# Fitting a nanobody to the strands and loops of LptC

A protein surface that mixes hydrocarbon side chains with amides and backbone groups poses a chemical problem: a binder must cover the nonpolar parts without leaving buried polar groups short of hydrogen bonds. Here that surface belonged to the bacterial LPS export ABC transporter periplasmic protein LptC, and the binder was a nanobody. All structures and outcomes were computed, not measured, with each effect judged by comparing predicted interfaces.

Target sequence: MRHRGFSLGLVLVASFLVGCSERQLTAPQLAASAGQIAAQMACGHVSGAFVFSRFQFTSQTTAVGEGSVQGDLSGRFSAEYFDIVQRGNGVIQMRAHHTITRSTGTIRTSDEILLLPDQDPAVARPDSRLAVIGGTGAYDGATGLLHTHGQLNLVTLAGSLQYKGQVCVP

Starting nanobody: EVQLVESGGGLVQPGGSLRLSCTASGMISNIYYMGWYRQAPGNQRELAATISSDGNTNYADSVKGRFTISRDKNTVYLQMNSLKPEDTAVYYCHLLERKGYLNLTEYWGQGTQVTVSS

Predicted complex (target, then binder):
């Protein structure tokens, strides 16, 4: 089940700095194409879902979670949640680290999470930004940003969060 | 163990009124919400009214202006006015206890029947 995480939208790594065939551009065009990509990155858009199988508090302000990842980053995830605080108006704020484990390597994120209130008081609506801060294997040096939305039941701790965003690898 | 004891249901004519009450007993550390849900035959259970620990209320559209929820300590009340046959259901008391920011425990009453018919 090996997957490189590139479904579409791969930016060609090598040719942006060159013009092997149609090349005679002015000096500013040549400088822009040659000088702006010191490290080659390949980026792909990704989407899917995080599906929790376990979520457990470890203190009043910390928790751990795990489950499956569906879609373009399919695999497993584990997470550490910390700095859990209640803001005004029923909003819960926290930070987290996610590790996504795929057959080809891992992806690590540093996250800012808001849980927005719902009309049903047992339900929260996550709205999160997950910054890709690196990885291993195929994802060594990875960067990117994911956004998530979904619903979380605060009694059962069941939920599914849709993600969309971009992952870039060198 | 927390227990919820409901009262106040019964048979009433259309346009009439009933007042439901529910008292929570047992060790409760932090009441987050109390409320009433209802279930008519053949339907899913639905929210009717809730009240937060801060006194904020919320109502289903179908009962707004006719039902009023209120709370005194561990007791929640539902004043039901201008009752319609569509309000016929079993009414369940519901309590959410907050154990932590993301940790709620729910408790349910056994239900009390409300019947609106001539």
């Amino acid at each position: 089940m090996r997957h490189r995480g590139f479904s579409l939208g791969l930016v060609l790594v090598a040719s942006f700095l060159v013009g092997c065939s149609e090349r005679q551009l002015t000096a500013p065009q040549l400088a822009a194409s040659a000088g702006q990509i010191a490290a080659q990155m390949a980026c792909g858009h990704v989407s899917g879902a995080f599906v929790f199988s376990r979520f457990q508090f470890t203190s009043q302000t910390t928790a751990v979670g795990e489950g499956s990842v569906q879609g373009d980053l399919s695999g497993r995830f584990s997470a550490e949640y910390f700095d859990i605080v209640q803001r005004g108006n029923g909003v819960i704020q926290m930070r987290a680290h996610h590790t996504i484990t795929r057959s080809t390597g891992t992806i690590r994120t540093s996250d800012e999470i808001l849980l927005l209130p719902d009309q049903d008081p047992a339900v929260a609506r996550p709205d999160s930004r997950l910054a890709v801060i690196g990885g291993t294997g195929a994802y060594d040096g990875a960067t990117g940003l994911l956004h998530t939305h979904g619903q979380l039941n605060l009694v059962t701790l069941a939920g599914s969060l849709q993600y969309k965003g971009q992952v870039c690898v060198p | 163990e927390v227990q919820l004891v409901e009262s106040g249901g019964g048979l009433v004519q259309p346009g009439g009124s009933l007042r439901l009450s529910c008292t929570a007993s047992g060790m409760i550390s932090n009441i987050y919400y109390m409320g009433w849900y209802r279930q008519a035959p053949g339907n899913q259970r639905e929210l009717a009214a809730t009240i937060s620990s801060d006194g904020n209320t919320n109502y289903a559209d179908s009962v707004k202006g006719r039902f009023t929820i209120s709370r005194d300590k561990n007791t929640v009340y539902l004043q039901m006015n201008s009752l319609k046959p569509e309000d016929t259901a079993v009414y369940y008391c519901h309590l959410l206890e907050r154990k932590g920011y993301l940790n709620l425990t729910e408790y349910w009453g056994q239900g009390t029947q409300v019947t609106v018919s001539s």

Numbering is sequential along each chain and follows no antibody scheme. At the start, the binder's CDR3 loop reached from target Phe57 and Ile84 to Pro121 and Val155, while CDR1 and CDR2 met the target loop holding Gln119 and Pro121. Each mutant was made from the best design so far, called the parent, and compared with it.

## CDR3 and CDR1 against the strands and the Pro121 loop

The first mutation, L102Y, was in sum a predicted setback. Binder Leu102 had rested against target Phe57, Ile84, Ile92 and Leu115, an entirely hydrophobic group. With tyrosine, the complex could not be modelled reliably. A rigid ring ending in a hydroxyl may have fitted this patch less well than a compact aliphatic chain.

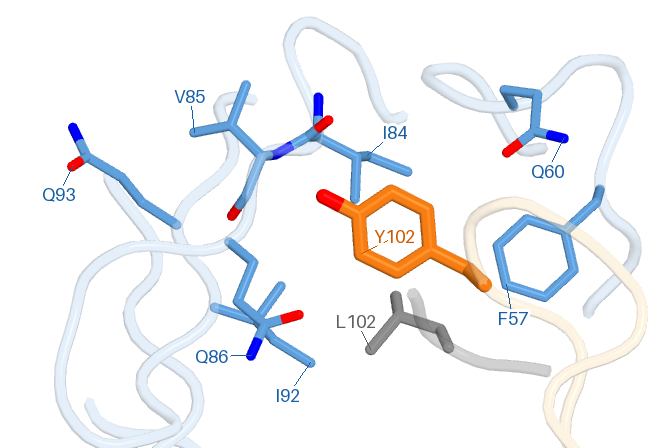
L102Y is overlaid on the parent's pose near target Phe57, Ile84 and Ile92, with the old side chain gray, the new one orange and target residues blue. The close-ups each come from a single predicted structure, whose polar contacts are dashed; the text follows the consensus of the predictions, so the two can differ.

The expected effect of Y33D/L102K was weaker binding. In the parent, Tyr33 lay against target Pro121 and Leu102 occupied the hydrophobic patch, whereas the mutant had no dependable placement. Both mutations put charge where nonpolar contact had been. Stripping water from a charge is costly, so either could have been responsible.

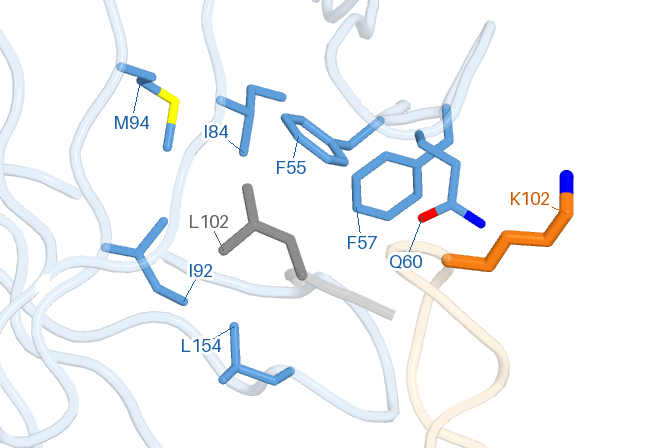
L102K is superimposed on the parent's pose beside target Phe57, Ile84, Ile92 and Met94.

For L96A/R98W, predicted affinity was lower than the parent's. Within CDR3, Leu96 had touched target Pro121 and Ala122, while Arg98 had no consistent partner. The mutant's binding geometry was uncertain. Alanine may have been too short to cover the target loop, although the bulky tryptophan could also have contributed.

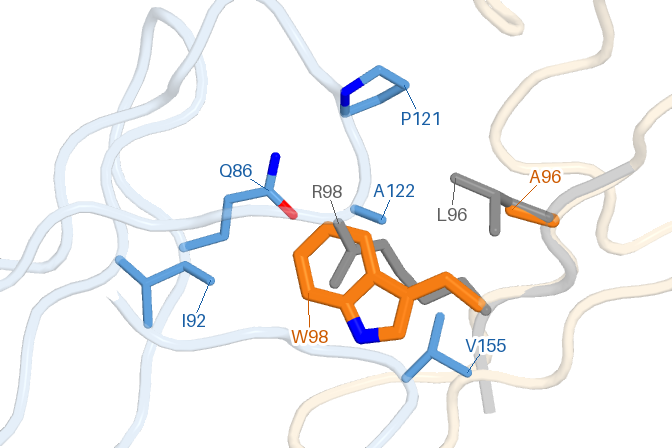
L96A/R98W is laid onto the parent's pose with target Gln86, Ile92, Pro121, Ala122 and Val155.

Y33V, in the binder's CDR1, left modelled binding about as it was. Valine met target Pro121 just as tyrosine had, which suggested that this contact did not require an aromatic ring. The starting design remained the parent.

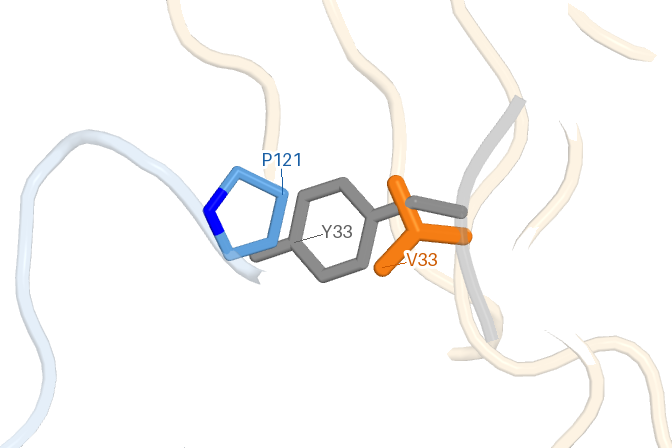
Y33V is shown next to target Pro121.

L96F amounted to a setback in the prediction. Binder leucine's contacts with target Pro121 and Ala122 gave way to an arrangement too uncertain to interpret. Since phenylalanine is also hydrophobic, this single mutation implied that size or shape mattered at position 96, beyond nonpolar character.

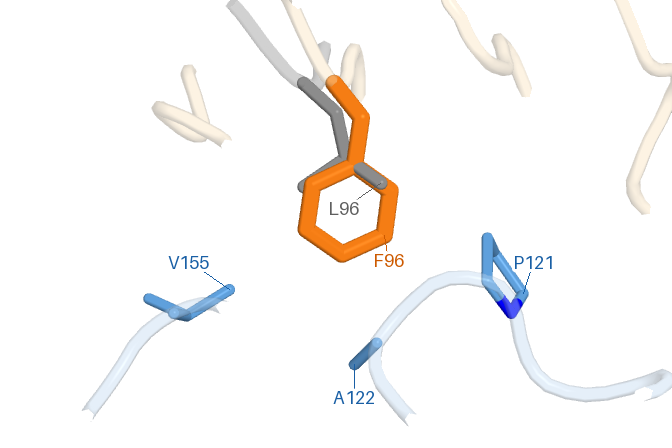
L96F appears with target Pro121, Ala122 and Val155.

The computed effect of Y101K was that binding weakened. Tyr101 in CDR3 had lain along target Ile84, Val85 and Gln86, and no trustworthy structure emerged for the lysine mutant. A flexible, positively charged chain may have been a poor match for this uncharged stretch.

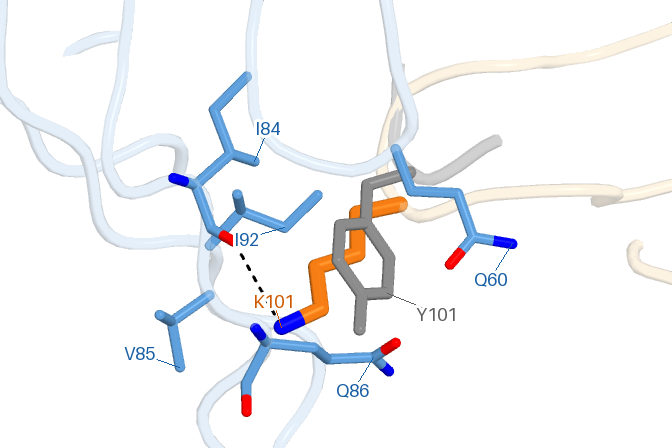
Y101K is shown beside target Gln60, Ile84, Val85 and Gln86.

Mutant Y101L/E106Y had a predicted affinity similar to the parent's. Binder Leu101 preserved the contacts with target Ile84, Val85 and Gln86. Further along CDR3, Tyr106 kept glutamate's contact with target Val155, reached Ala122 and formed a hydrogen bond to Asn153. The added contacts brought no net benefit, perhaps because the mutations offset each other, and neither was kept.

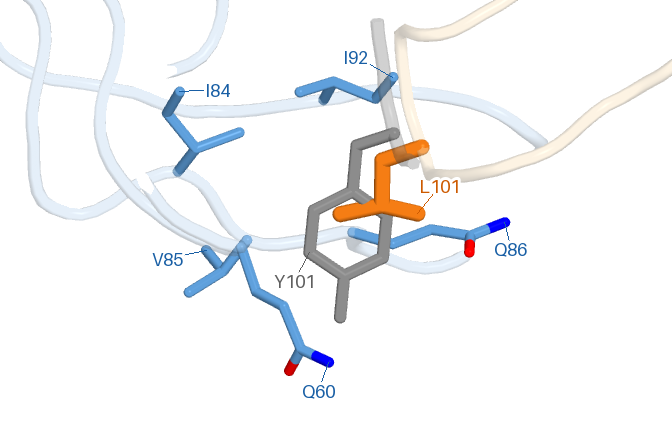
Y101L is drawn with target Ile84, Val85 and Gln86.

Placing Y33L in the binder weakened its predicted binding. Tyrosine had leaned on target Pro121, but the leucine mutant could not be positioned with confidence. Both the larger tyrosine and the smaller valine had been tolerated, so size alone was no answer, and the contacts did not explain the result.

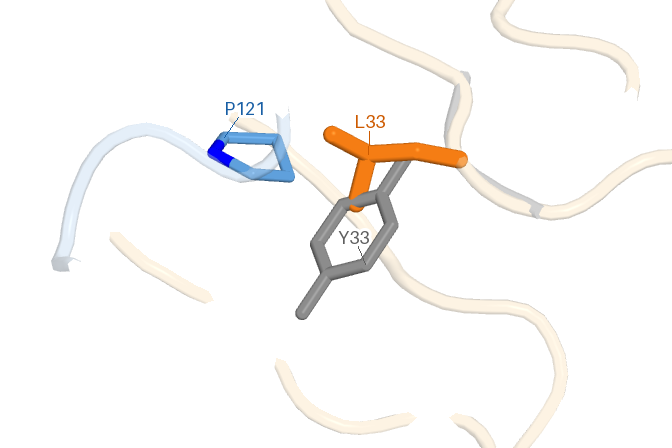
Y33L is overlaid on the parent's pose at target Pro121.

The verdict on Y33A/L102I was a large predicted improvement. Binder Ala33 still touched target Pro121. Ile102 retained target Phe57, Ile84 and Ile92 while exchanging Leu115 for Gln86. Its neighbour Tyr101 also changed partners, leaving target Ile84 and Val85 for Phe57, Ser59 and Gln60.

Isoleucine branches closer to the backbone than leucine and may have seated CDR3 differently, while alanine may have eased the approach to the proline. Neither mutation was tested alone, so the gain belonged to the pair. This mutant became the parent.

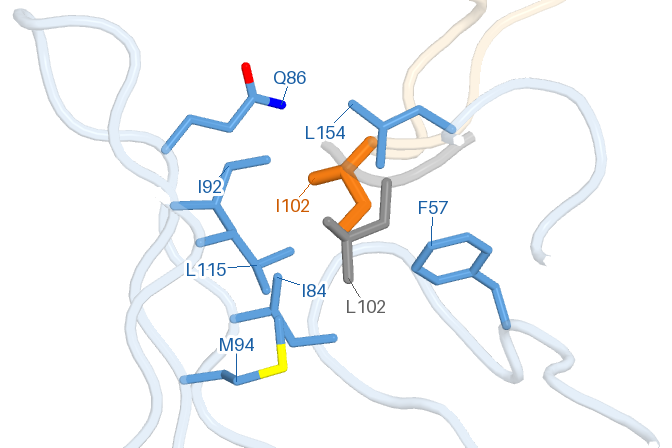
L102I is shown among target Phe57, Ile84, Gln86, Ile92 and Leu115.

## CDR3 around target Gln86 and Leu154

With Y101Q, binding was expected to be neither stronger nor weaker. Binder residue 101 gave up its contacts with target Phe57, Ser59 and Gln60 and made a backbone hydrogen bond to Gln86. The polar interaction may have roughly compensated for the lost ring. The parent kept its tyrosine.

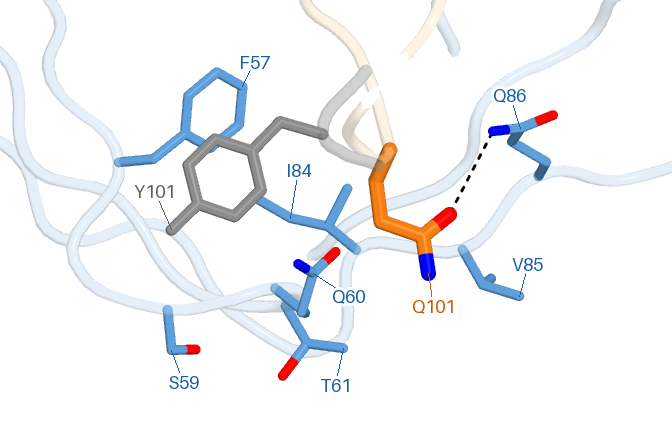
Y101Q appears near target Phe57, Ser59, Gln60 and Gln86.

For L104R, modelled affinity was higher than the parent's. Like leucine, arginine at this CDR3 position lay against target Leu154 and shared a main-chain hydrogen bond with it. Elsewhere, binder Tyr59 gained a backbone hydrogen bond to target Gln119, and binder Tyr101 returned from target Phe57 and Ser59 to Ile84 and Val85.

Arginine's hydrocarbon stem can stand in for leucine while its charged tip stays in water. As the local contacts were unchanged, the benefit may have come from an adjustment of the wider interface. L104R was carried forward.

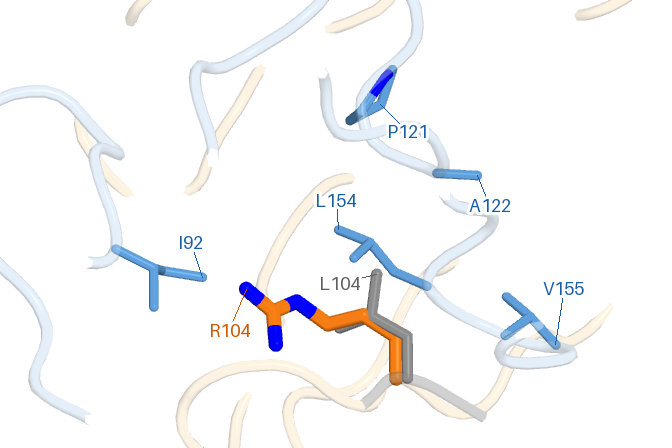
L104R is drawn with target Ile92, Leu154 and Val155.

Introducing L96N/E106D into the binder greatly weakened predicted binding. Leu96 had covered target Pro121 and Ala122, and Glu106 had touched target Val155. The mutant yielded no reliable complex. Asparagine placed an amide at a nonpolar contact, and aspartate kept glutamate's charge on a shorter stem. Both plausibly reduced hydrophobic contact, but their shares could not be separated.

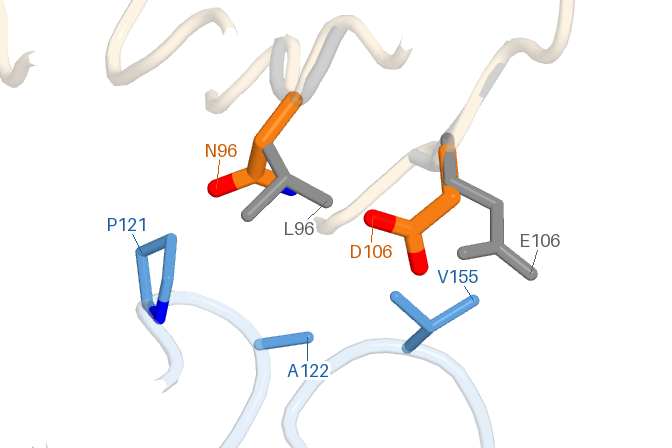
L96N/E106D is superimposed on the parent's pose beside target Pro121, Ala122 and Val155.

Taken together, I102Y/N103L was a computed setback. Binder Tyr102 kept target Phe57, Ile84 and Ile92 and hydrogen-bonded to the Gln60 backbone, but lost Leu115, which isoleucine reached in this parent. Binder Leu103 added target Leu157 to asparagine's contact with Phe57.

Elsewhere, binder Leu47 parted from target Asp120, binder Arg98 lost a hydrogen bond to target Gln86, and binder Tyr101 traded target Ile84 for Ser59. The earlier L102Y result cast suspicion on the tyrosine, though it did not clear N103L. Local gains had apparently been outweighed by losses across the interface.

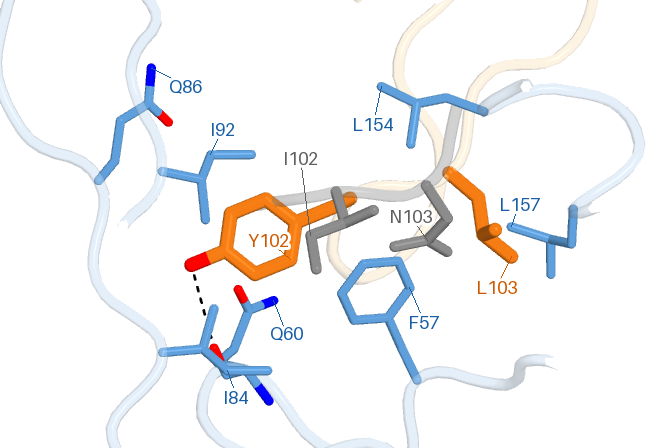
I102Y/N103L is shown with target Phe57, Gln60, Ile84, Ile92 and Leu157.

The predicted effect of Y101N was little change in binding. The parent's tyrosine touched target Gln60, Ile84, Val85 and Gln86. Asparagine stayed against Ile84 and Val85 and hydrogen-bonded to the backbones of Gln60 and Ile84, while binder Arg104 gained a hydrogen bond to target Gln86. Such bonds replace ones made to water, which may be why they gave no net advantage. The mutation was not retained.

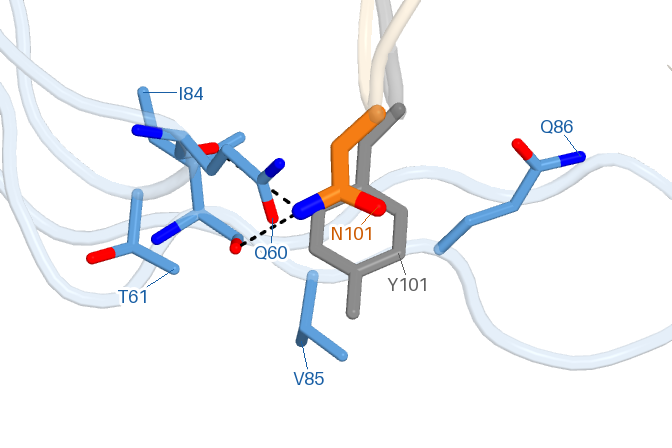
Y101N appears beside target Gln60, Ile84, Val85 and Gln86.

Mutant R98K/Y101Q had a higher predicted affinity than the parent. Binder Arg98 had hydrogen-bonded to target Gln86, which Lys98 only grazed. Binder Gln101 lost tyrosine's contact with target Gln60, kept Ile84 and Val85, and bonded to the Gln86 backbone. Binder Arg104 also gained a hydrogen bond to Gln86.

This reorganization around the target glutamine may have supplied the gain. Y101Q alone had been neutral, but in a parent lacking Arg104, so that comparison could not assign the credit to R98K. Both mutations were kept.

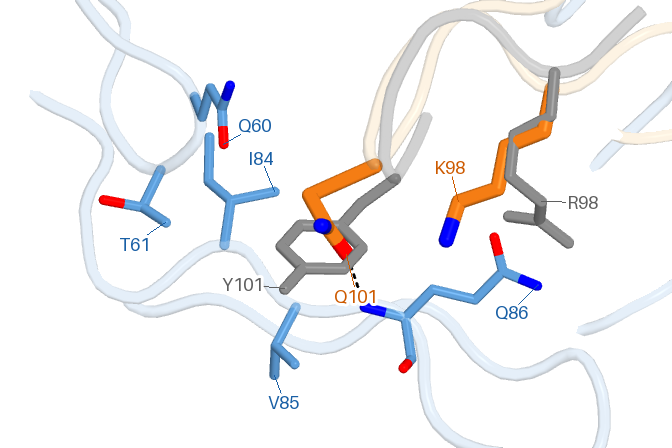
R98K/Y101Q is drawn with target Gln60, Ile84, Val85 and Gln86.

## The interface as a whole

The best design overall carried Y33A/R98K/Y101Q/L102I/L104R. Its interface was modelled with confidence, and it was predicted to bind far better than the starting nanobody.

Final sequence: EVQLVESGGGLVQPGGSLRLSCTASGMISNIYAMGWYRQAPGNQRELAATISSDGNTNYADSVKGRFTISRDKNTVYLQMNSLKPEDTAVYYCHLLEKKGQINRTEYWGQGTQVTVSS

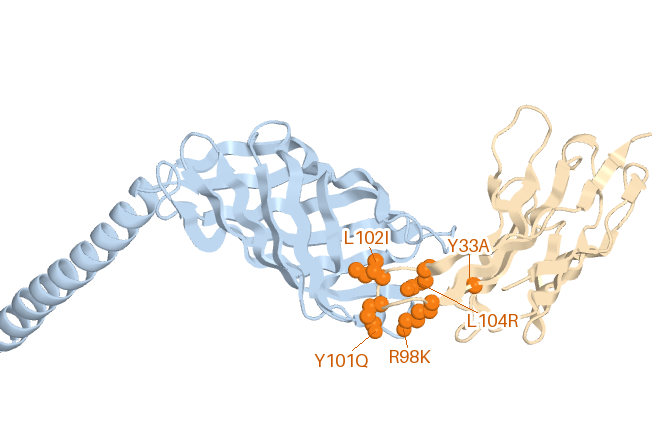
The whole final complex is shown with the target pale blue, the binder pale orange and the side chains that differ from the start as orange spheres.

The predictions favored a hydrophobic centre built on CDR3. Binder position 102 suited a branched aliphatic side chain, with isoleucine finally meeting target Phe57, Ile84, Ile92, Met94 and Leu115. Position 96 did best as leucine against target Pro121 and Ala122. Binder Tyr32, Ala33 and Thr50 also surrounded that proline, while framework Tyr37 and Leu47 met target Asp120, and CDR2 Asn58 met target Gln119.

Around this centre, the predictions allowed more polarity. Binder position 101 accepted varied uncharged side chains, ending as glutamine alongside Lys98. Position 104 favored arginine, which preserved the backbone pairing with target Leu154 and could reach Gln86. Binder Asn103 and Glu106 remained against target Phe57 and Val155, respectively.

The predictions disfavored tyrosine at binder position 102, phenylalanine at 96, lysine at 101 and leucine at 33. Less certainly, because the evidence came from double mutants, they argued against aspartate at 33, lysine at 102, and a small or polar residue at 96. Overall, they favored well-fitted aliphatic side chains on the target's nonpolar patches, with hydrogen-bonding groups along the edges.